An exposed β-strand edge poses a double chemical problem: its backbone needs hydrogen-bond partners, while the side chains around it mix greasy and polar surfaces. The target here, a bacterial DUF3467 domain-containing protein, offers such an edge to an 80-residue minibinder. All structures and binding outcomes below are predictions from a computer model, not measurements.

Target: MEGQENIKIQIELDKEKAGGVYSNLAFIHHTETEFILDFLYLQPQQPIAKVQARVITNPRHAKAILNALKENISKYEKKYSQIEASEKIEDKTIGFK

Starting binder: SNNMGSLVLYHEIGGKPVVFMVTFDMKDVDSLLKAERIIEKKIAEAEEAAKKSPYGQDYLDYAADKKVMLGIVKKIREAN

This is the structural model for those sequences.
């Protein structure tokens, strides 16, 4: 380190995690103080849901993540195509109220 | 009221994406029971669609995935 303006940030990713995880089911829930983002994998024709990753964060960070994802999706759609056009069949249900 | 949870399922029918989402209050038995009834209805709809589609197995797999979602909601309700 050669000065206070020359701090270099290292991002370390364990080799075992570098491939990531596949998820086809998300379970998003919260308490007063935490948001929990569970990314699950449903095995074909099995009554098993495996939690591939669990992210626990605070509500302010969860909102920032939502906004960042929204912005990245918007830029993707401007550059490539509308995601909604490729999702012609949508099955959406609200179980509250 | 402030203990909301959402399940979001991604699936494909004939190579085309479909998304099923259900939202409920994790501490409200009536909200959870409503979510279960909605999922049960959507399971039946997928099973019926399987009979009418060239992608019948995809619809049966979709119904099976929704049955797992139903089990998750039931476990949450039973934990209350």
């Amino acid at each position: 380190m050669e000065g206070q303006e020359n701090i270099k940030i290292q991002i370390e990713l364990d080799k075992e995690k570098a491939g990531g995880v596949y998820s086809n089911l998300a379970f998003i829930h919260h308490t007063e103080t935490e948001f929990i983002l569970d990314f699950l994998y449903l095995q074909p024709q099995q009554p098993i849901a495996k939690v591939q990753a669990r992210v626990i964060t605070n509500p302010r960070h969860a909102k920032a993540i939502l906004n960042a994802l929204k912005e990245n999706i918007s830029k993707y759609e401007k550059k490539y195509s509308q995601i909604e056009a490729s999702e012609k069949i949508e099955d959406k249900t609200i179980g509250f109220k | 009221s402030n203990n909301m949870g959402s399940l979001v399922l991604y699936h494909e029918i004939g190579g085309k994406p479909v998304v099923f989402m259900v939202t409920f209050d994790m501490k409200d038995v009536d909200s959870l029971l409503k979510a279960e009834r909605i999922i049960e209805k959507k399971i039946a709809e997928a099973e019926e669609a399987a009979k009418k589609s060239p992608y019948g197995q995809d619809y049966l797999d979709y119904a099976a995935d929704k049955k797992v979602m139903l089990g998750i909601v039931k476990k949450i309700r039973e934990a209350n």

The binder's first strand pairs with target residues Asn24 to His30, and its second helix lies against target Leu25, Phe27 and the Leu42 loop. Mutations are always in the binder. Each variant is compared with the reference, the best design so far, initially the starting binder.

## Variant 1

Problem: What follows from Met26 to Ala, Ile38 to Leu, Lys42 to Asn and Asp61 to His?

Solution: The set is predicted to weaken binding. Loop residue Met26 rests on target Phe27 and His29, which alanine no longer reaches. In the first helix, Leu38 loses isoleucine's contact with target Thr93, and Asn42 only grazes target Glu90. His61, like the aspartate, skims target Gln45. The binder shifts and its Met21 meets target Asp91, but lost nonpolar packing plausibly outweighs this.

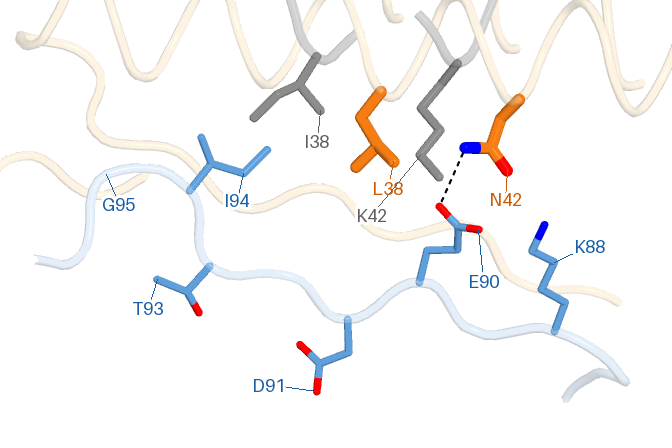
Ile38 to Leu and Lys42 to Asn near target Glu90, Thr93 and Ile94, with old side chains gray, new ones orange and target residues blue. Dashes in these pictures mark polar contacts in a single prediction; only those that persist from model to model count as bonds in the text.

## Variant 2

Problem: How does the binder fare with Asn2 to Asp, Phe20 to Met, Tyr62 to Arg and Met69 to Asp?

Solution: Predicted binding diminishes sharply. The model finds no reliable arrangement for the complex, so new contacts cannot be read. In the reference, Asn2 makes a backbone hydrogen bond to target His30, Met69 covers target Leu25, and Phe20 and Tyr62 have no lasting target contact. Putting a charge against leucine is a likely cost, though the other mutations may contribute.

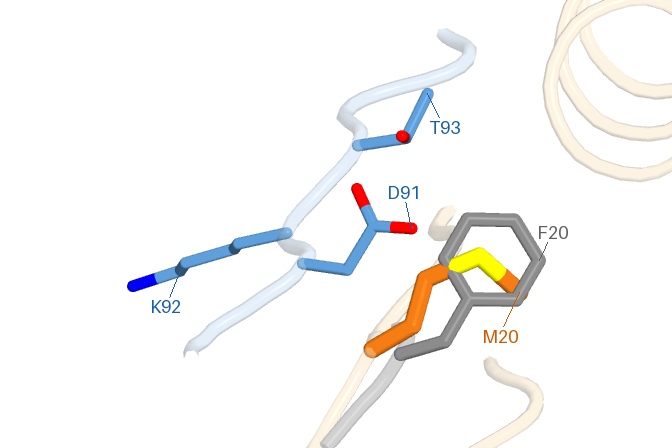
Phe20 to Met, overlaid on the reference pose, with target Asp91, Lys92 and Thr93.

## Variant 3

Problem: What is the effect of Phe24 to Leu, Asp25 to Val, Leu60 to Val and Lys66 to Tyr?

Solution: They are predicted to weaken binding greatly. On the second strand, Leu24 still meets target Phe27, while Val25 newly brushes target Thr93 to Gly95. Positions 60 and 66 stay off the interface, and binder Met26 loses target His29. These modest changes do not explain so large a drop.

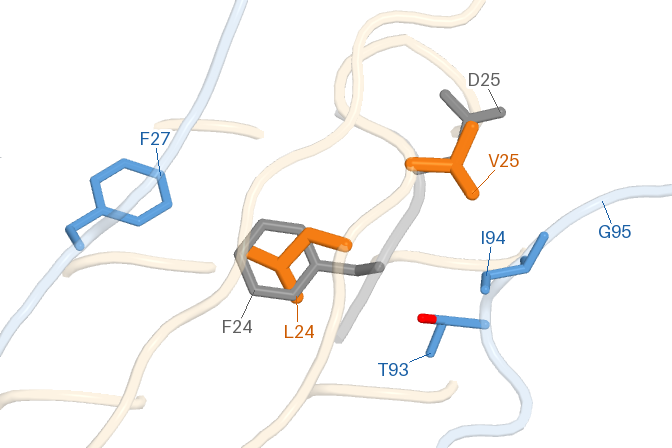
Phe24 to Leu and Asp25 to Val near target Phe27 and Thr93 to Gly95, with the old binder overlaid on the new pose.

## Variant 4

Problem: What happens with Ser6 to Tyr, Leu9 to Ala, Ile38 to Asn and Asp65 to Gln?

Solution: The model predicts much weaker binding. Tyr6 keeps the backbone pairing with target Ile28 and adds packing there, Gln65 adds a hydrogen bond to the target Asn24 backbone, and binder Val19 reaches target Ala85. However, binder Ala9 and Leu7 both lose their packing on target Leu25, Asn38 leaves target Thr93, and Met4 stops packing against target His30. Uncovering hydrophobic Leu25 may be the main cost.

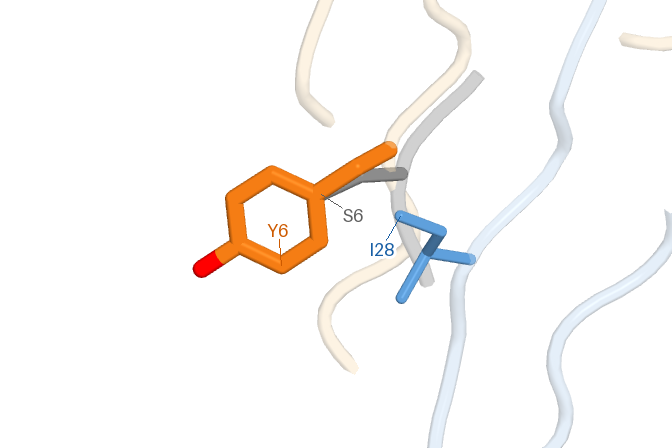
Ser6 to Tyr beside target Ile28.

## Variant 5

Problem: What do Gly5 to Ala, Tyr10 to Leu, Lys27 to Thr and Val68 to Lys do together?

Solution: Predicted binding is essentially unchanged. Ala5 settles against target Phe27 and His29, Leu10 keeps the backbone pairing with target Asn24, and position 27 remains out of contact. Lys68 retains target Leu42 and trades Pro47 for hydrogen bonds to the Gln43 and Gln46 backbone, as suits a long chain with a polar tip. Binder Phe24 loses target Phe27, so gains and losses may cancel.

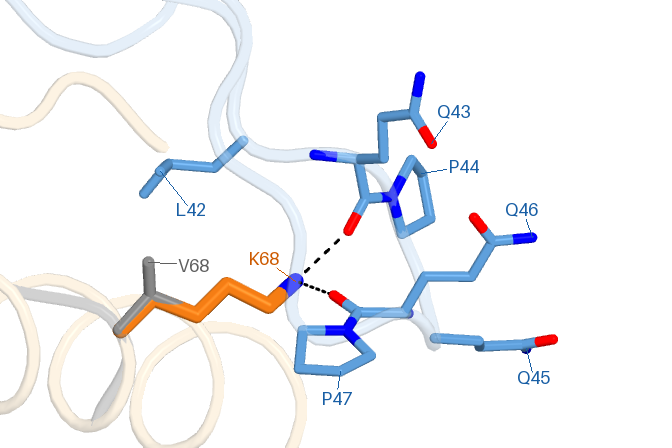
Val68 to Lys at the target's Leu42 to Pro47 loop, with the old binder overlaid on the new pose.

## Variant 6

Problem: Does Thr23 to Ser, on the second strand, matter?

Solution: It makes little difference to predicted binding. Threonine grazes target Thr93 and Ile94, whereas serine sits against Asp91. The lost methyl group appears dispensable.

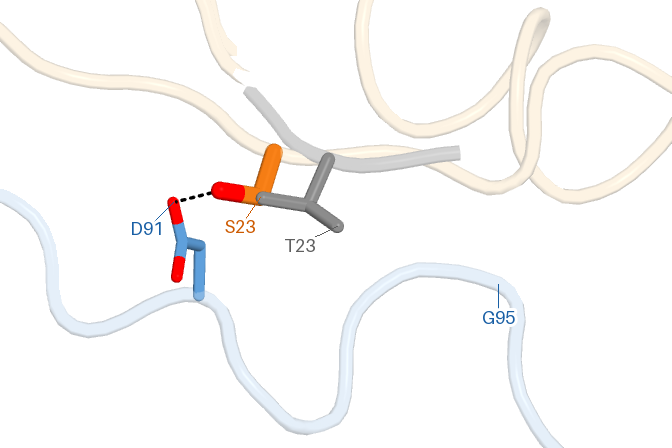
Thr23 to Ser near target Asp91 and Gly95.

## Variant 7

Problem: What does Tyr10 to Phe, which removes a hydroxyl, change?

Solution: Predicted binding holds steady. Phe10 keeps the backbone pairing with target Asn24 and also packs against it. Elsewhere, binder Lys16 meets target Glu87, and binder Tyr62 and Lys66 reach target Glu90, the lysine through a salt bridge. These extra contacts bring no evident benefit.

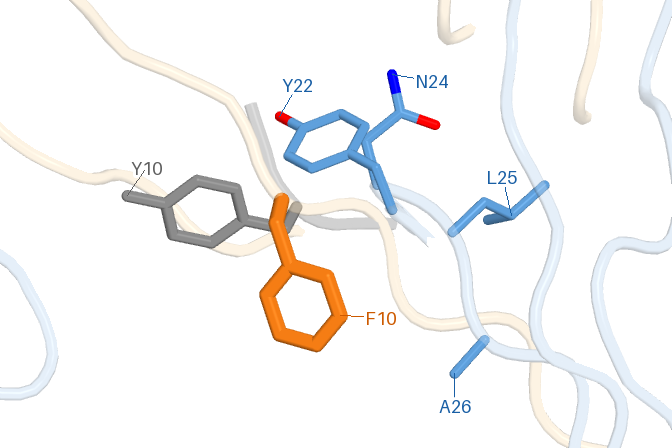
Tyr10 to Phe with target Tyr22 and Asn24 to Ala26.

## Variant 8

Problem: How does Val68 to Ile, in the second helix, compare?

Solution: The prediction stays level. Both branched side chains lie against target Leu42 and Pro47, so the added carbon seems to find little new surface.

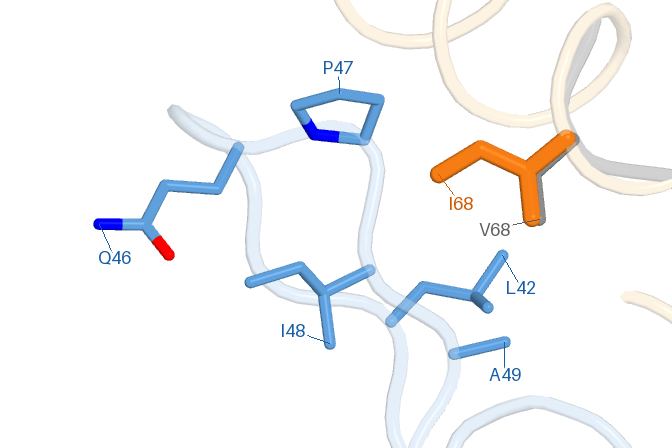
Val68 to Ile beside target Leu42 and Pro47.

## Variant 9

Problem: What comes of Asn3 to Ala, near the binder's N-terminus?

Solution: Binding is predicted to stay much the same. Asparagine skims target His30 and Thr31, and alanine only His30, suggesting that the amide contributes little. Binder Ile38 also picks up target Ile94.

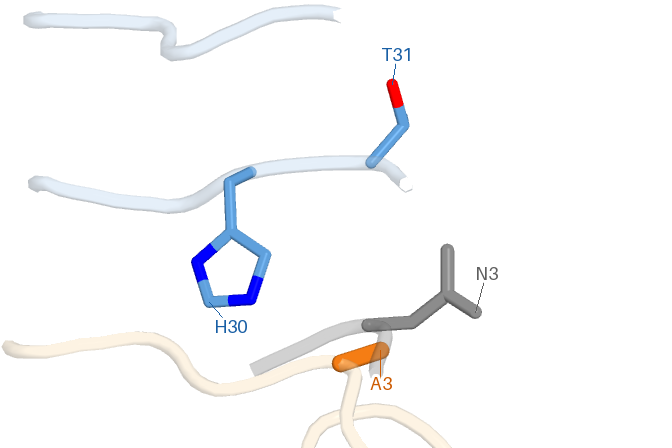
Asn3 to Ala near target His30 and Thr31.

## Variant 10

Problem: How does the second helix respond to Asp65 to Leu?

Solution: This mutation is predicted to strengthen binding, and the variant becomes the reference. Aspartate holds a charge against target Leu42, while leucine spreads across Leu42, Gln43 and Pro44. Binder Asp61 and Ala64 now reach target Pro44 and Ile72 reaches target Ala49, although Val68 loses target Pro47. A nonpolar side chain probably avoids the cost of stripping water from a carboxylate and lets the helix nestle against the loop.

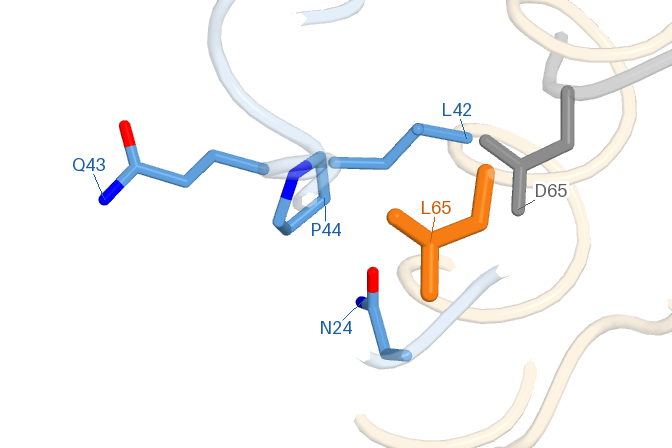
Asp65 to Leu with target Asn24, Leu42, Gln43 and Pro44.

## Variant 11

Problem: Does Lys42 to Arg, in the first helix, alter anything?

Solution: Predicted binding hardly moves. The charge is conserved, and neither side chain holds a persistent target contact.

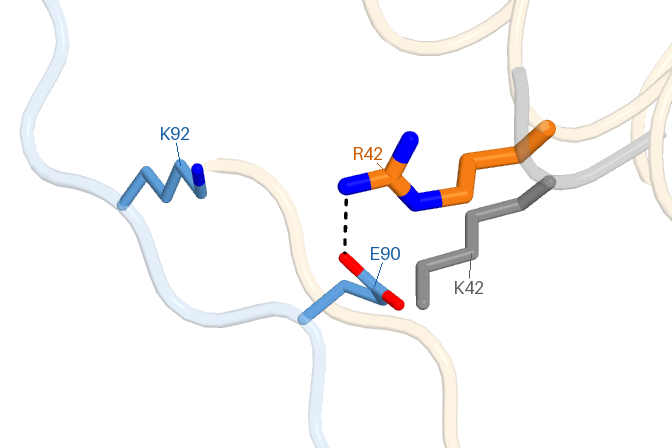
Lys42 to Arg with target Glu90 and Lys92.

## Variant 12

Problem: What results from Met4 to Leu, at the start of the first strand?

Solution: The swap is neutral in the prediction. Methionine lies on target His30 and leucine on target Phe96, so one ring contact apparently substitutes for another.

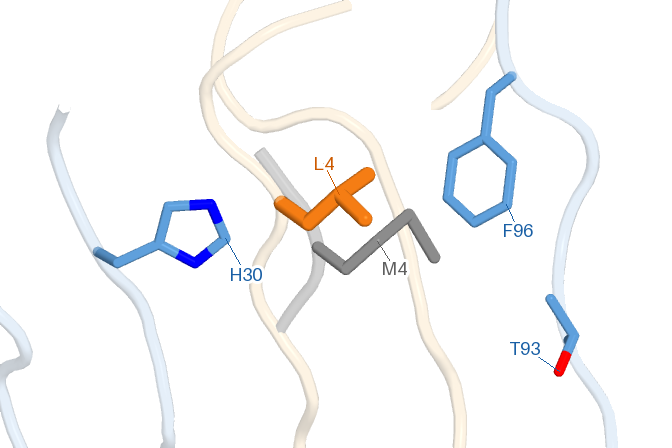
Met4 to Leu with target His30, Thr93 and Phe96.

## Variant 13

Problem: What about the strand mutations Ser6 to Ala, Pro17 to Val, Met21 to Val and Phe24 to Met?

Solution: Together they leave predicted binding about where it was. Ala6 preserves the backbone pairing with target Ile28. Val17 exchanges packing on target Glu84 for a backbone hydrogen bond to Ser86, and Val21 sits more firmly on target Ile89. Met24 gives up target Phe27 and only grazes Ile94. Binder Val18 meets target Glu87 and Lys42 forms a salt bridge with target Glu90, perhaps offsetting the losses.

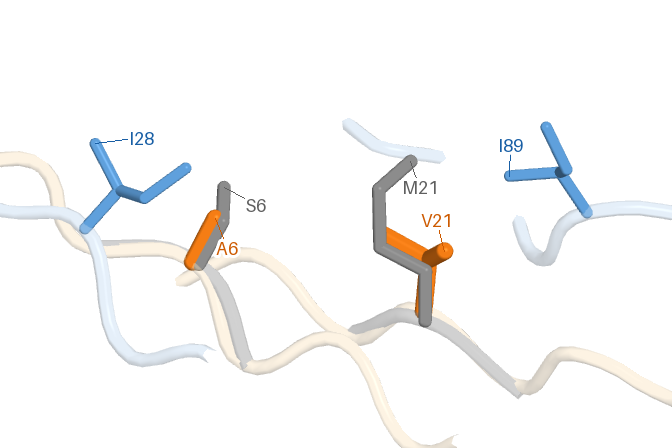
Ser6 to Ala and Met21 to Val with target Ile28 and Ile89.

## Variant 14

Problem: What is the outcome of Asn3 to Glu, Met21 to Leu, Val22 to Ile and Val68 to Ile?

Solution: The combination is predicted to boost binding, and all four mutations pass into the new reference. Glu3 leans on target Thr31, which asparagine only skimmed. Position 21 moves its light touch from target Ile89 to Asp91, position 22 stays off the interface, and Ile68 keeps target Leu42. Val68 to Ile was neutral alone in the starting binder. These small contact changes do not reveal the source of the gain.

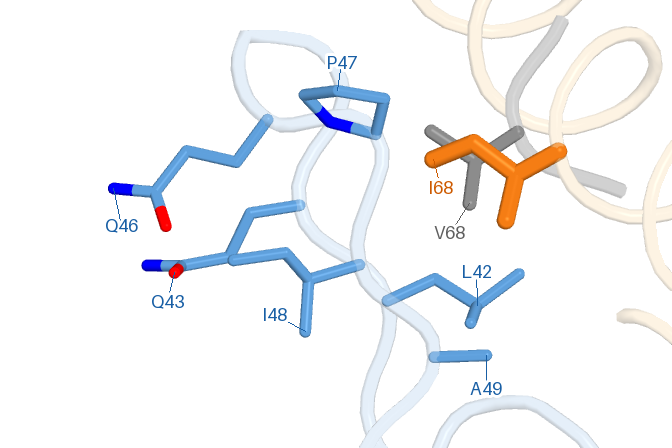
Val68 to Ile beside target Leu42, Gln43 and Pro47.

## Variant 15

Problem: How does Tyr10 to Phe behave in this reference?

Solution: Again, predicted binding is about the same. Phe10 adds packing on target Asn24 to its backbone pairing, while binder Phe24 loses target Phe27. The hydroxyl seems unnecessary.

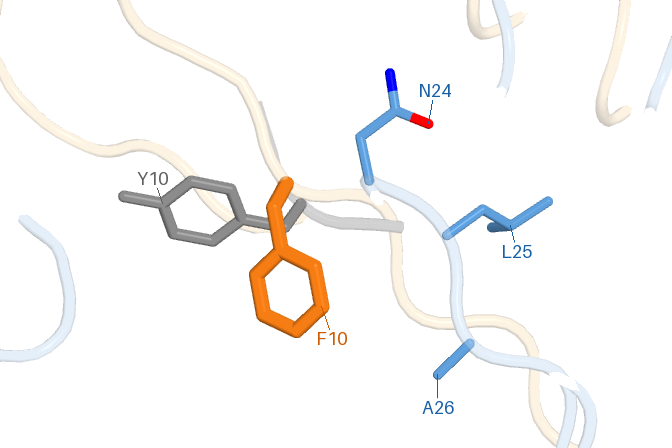
Tyr10 to Phe with target Asn24, Leu25 and Ala26.

## Variant 16

Problem: And what does Lys42 to Arg do in this setting?

Solution: The model predicts no appreciable change. Like lysine, arginine finds no stable partner on the target.

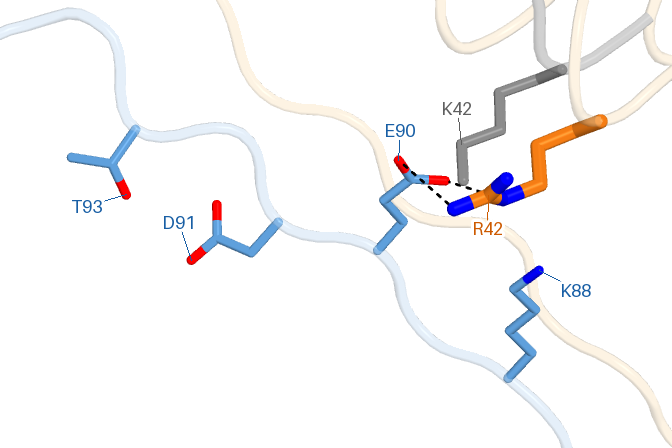
Lys42 to Arg with target Lys88, Glu90, Asp91 and Thr93.

## The resulting binder

The best design is variant 14, which carries Asn3 to Glu, Met21 to Leu, Val22 to Ile, Asp65 to Leu and Val68 to Ile. Its interface is modelled with confidence, and it is predicted to bind far more strongly than the starting binder.

Final binder: SNEMGSLVLYHEIGGKPVVFLITFDMKDVDSLLKAERIIEKKIAEAEEAAKKSPYGQDYLDYAALKKIMLGIVKKIREAN

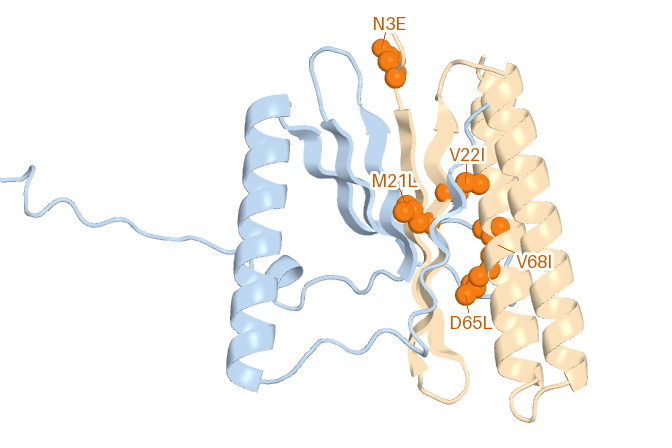
The final complex, with the target pale blue, the binder pale orange and side chains that differ from the start as orange spheres.

## What this target wants

The predictions favor a strand whose positions 4, 6, 8 and 10 pair with the backbone of target His30, Ile28, Ala26 and Asn24. Because these bonds use the main chain, the side chains have some latitude, as at positions 6 and 10.

Beside that strand, they favor hydrophobic cover: binder Leu7, Leu9 and Met69 on target Leu25, and binder Leu7, Met26 and Ile76 on target Phe27. Binder Phe24 joins them, but its contact can be lost without a net predicted penalty. At the target's Leu42 to Pro44 loop, leucine in place of aspartate at binder position 65 gives the only gain traceable to one mutation. Nearby position 68 accepts valine or isoleucine and, in one combination, lysine.

The predictions argue against shrinking Leu9 or Met26, or charging position 69, though each was tested only alongside other mutations. Salt bridges to target Glu90 bring no clear reward, so the modelled priority is to keep the strand paired and the neighboring nonpolar surface covered.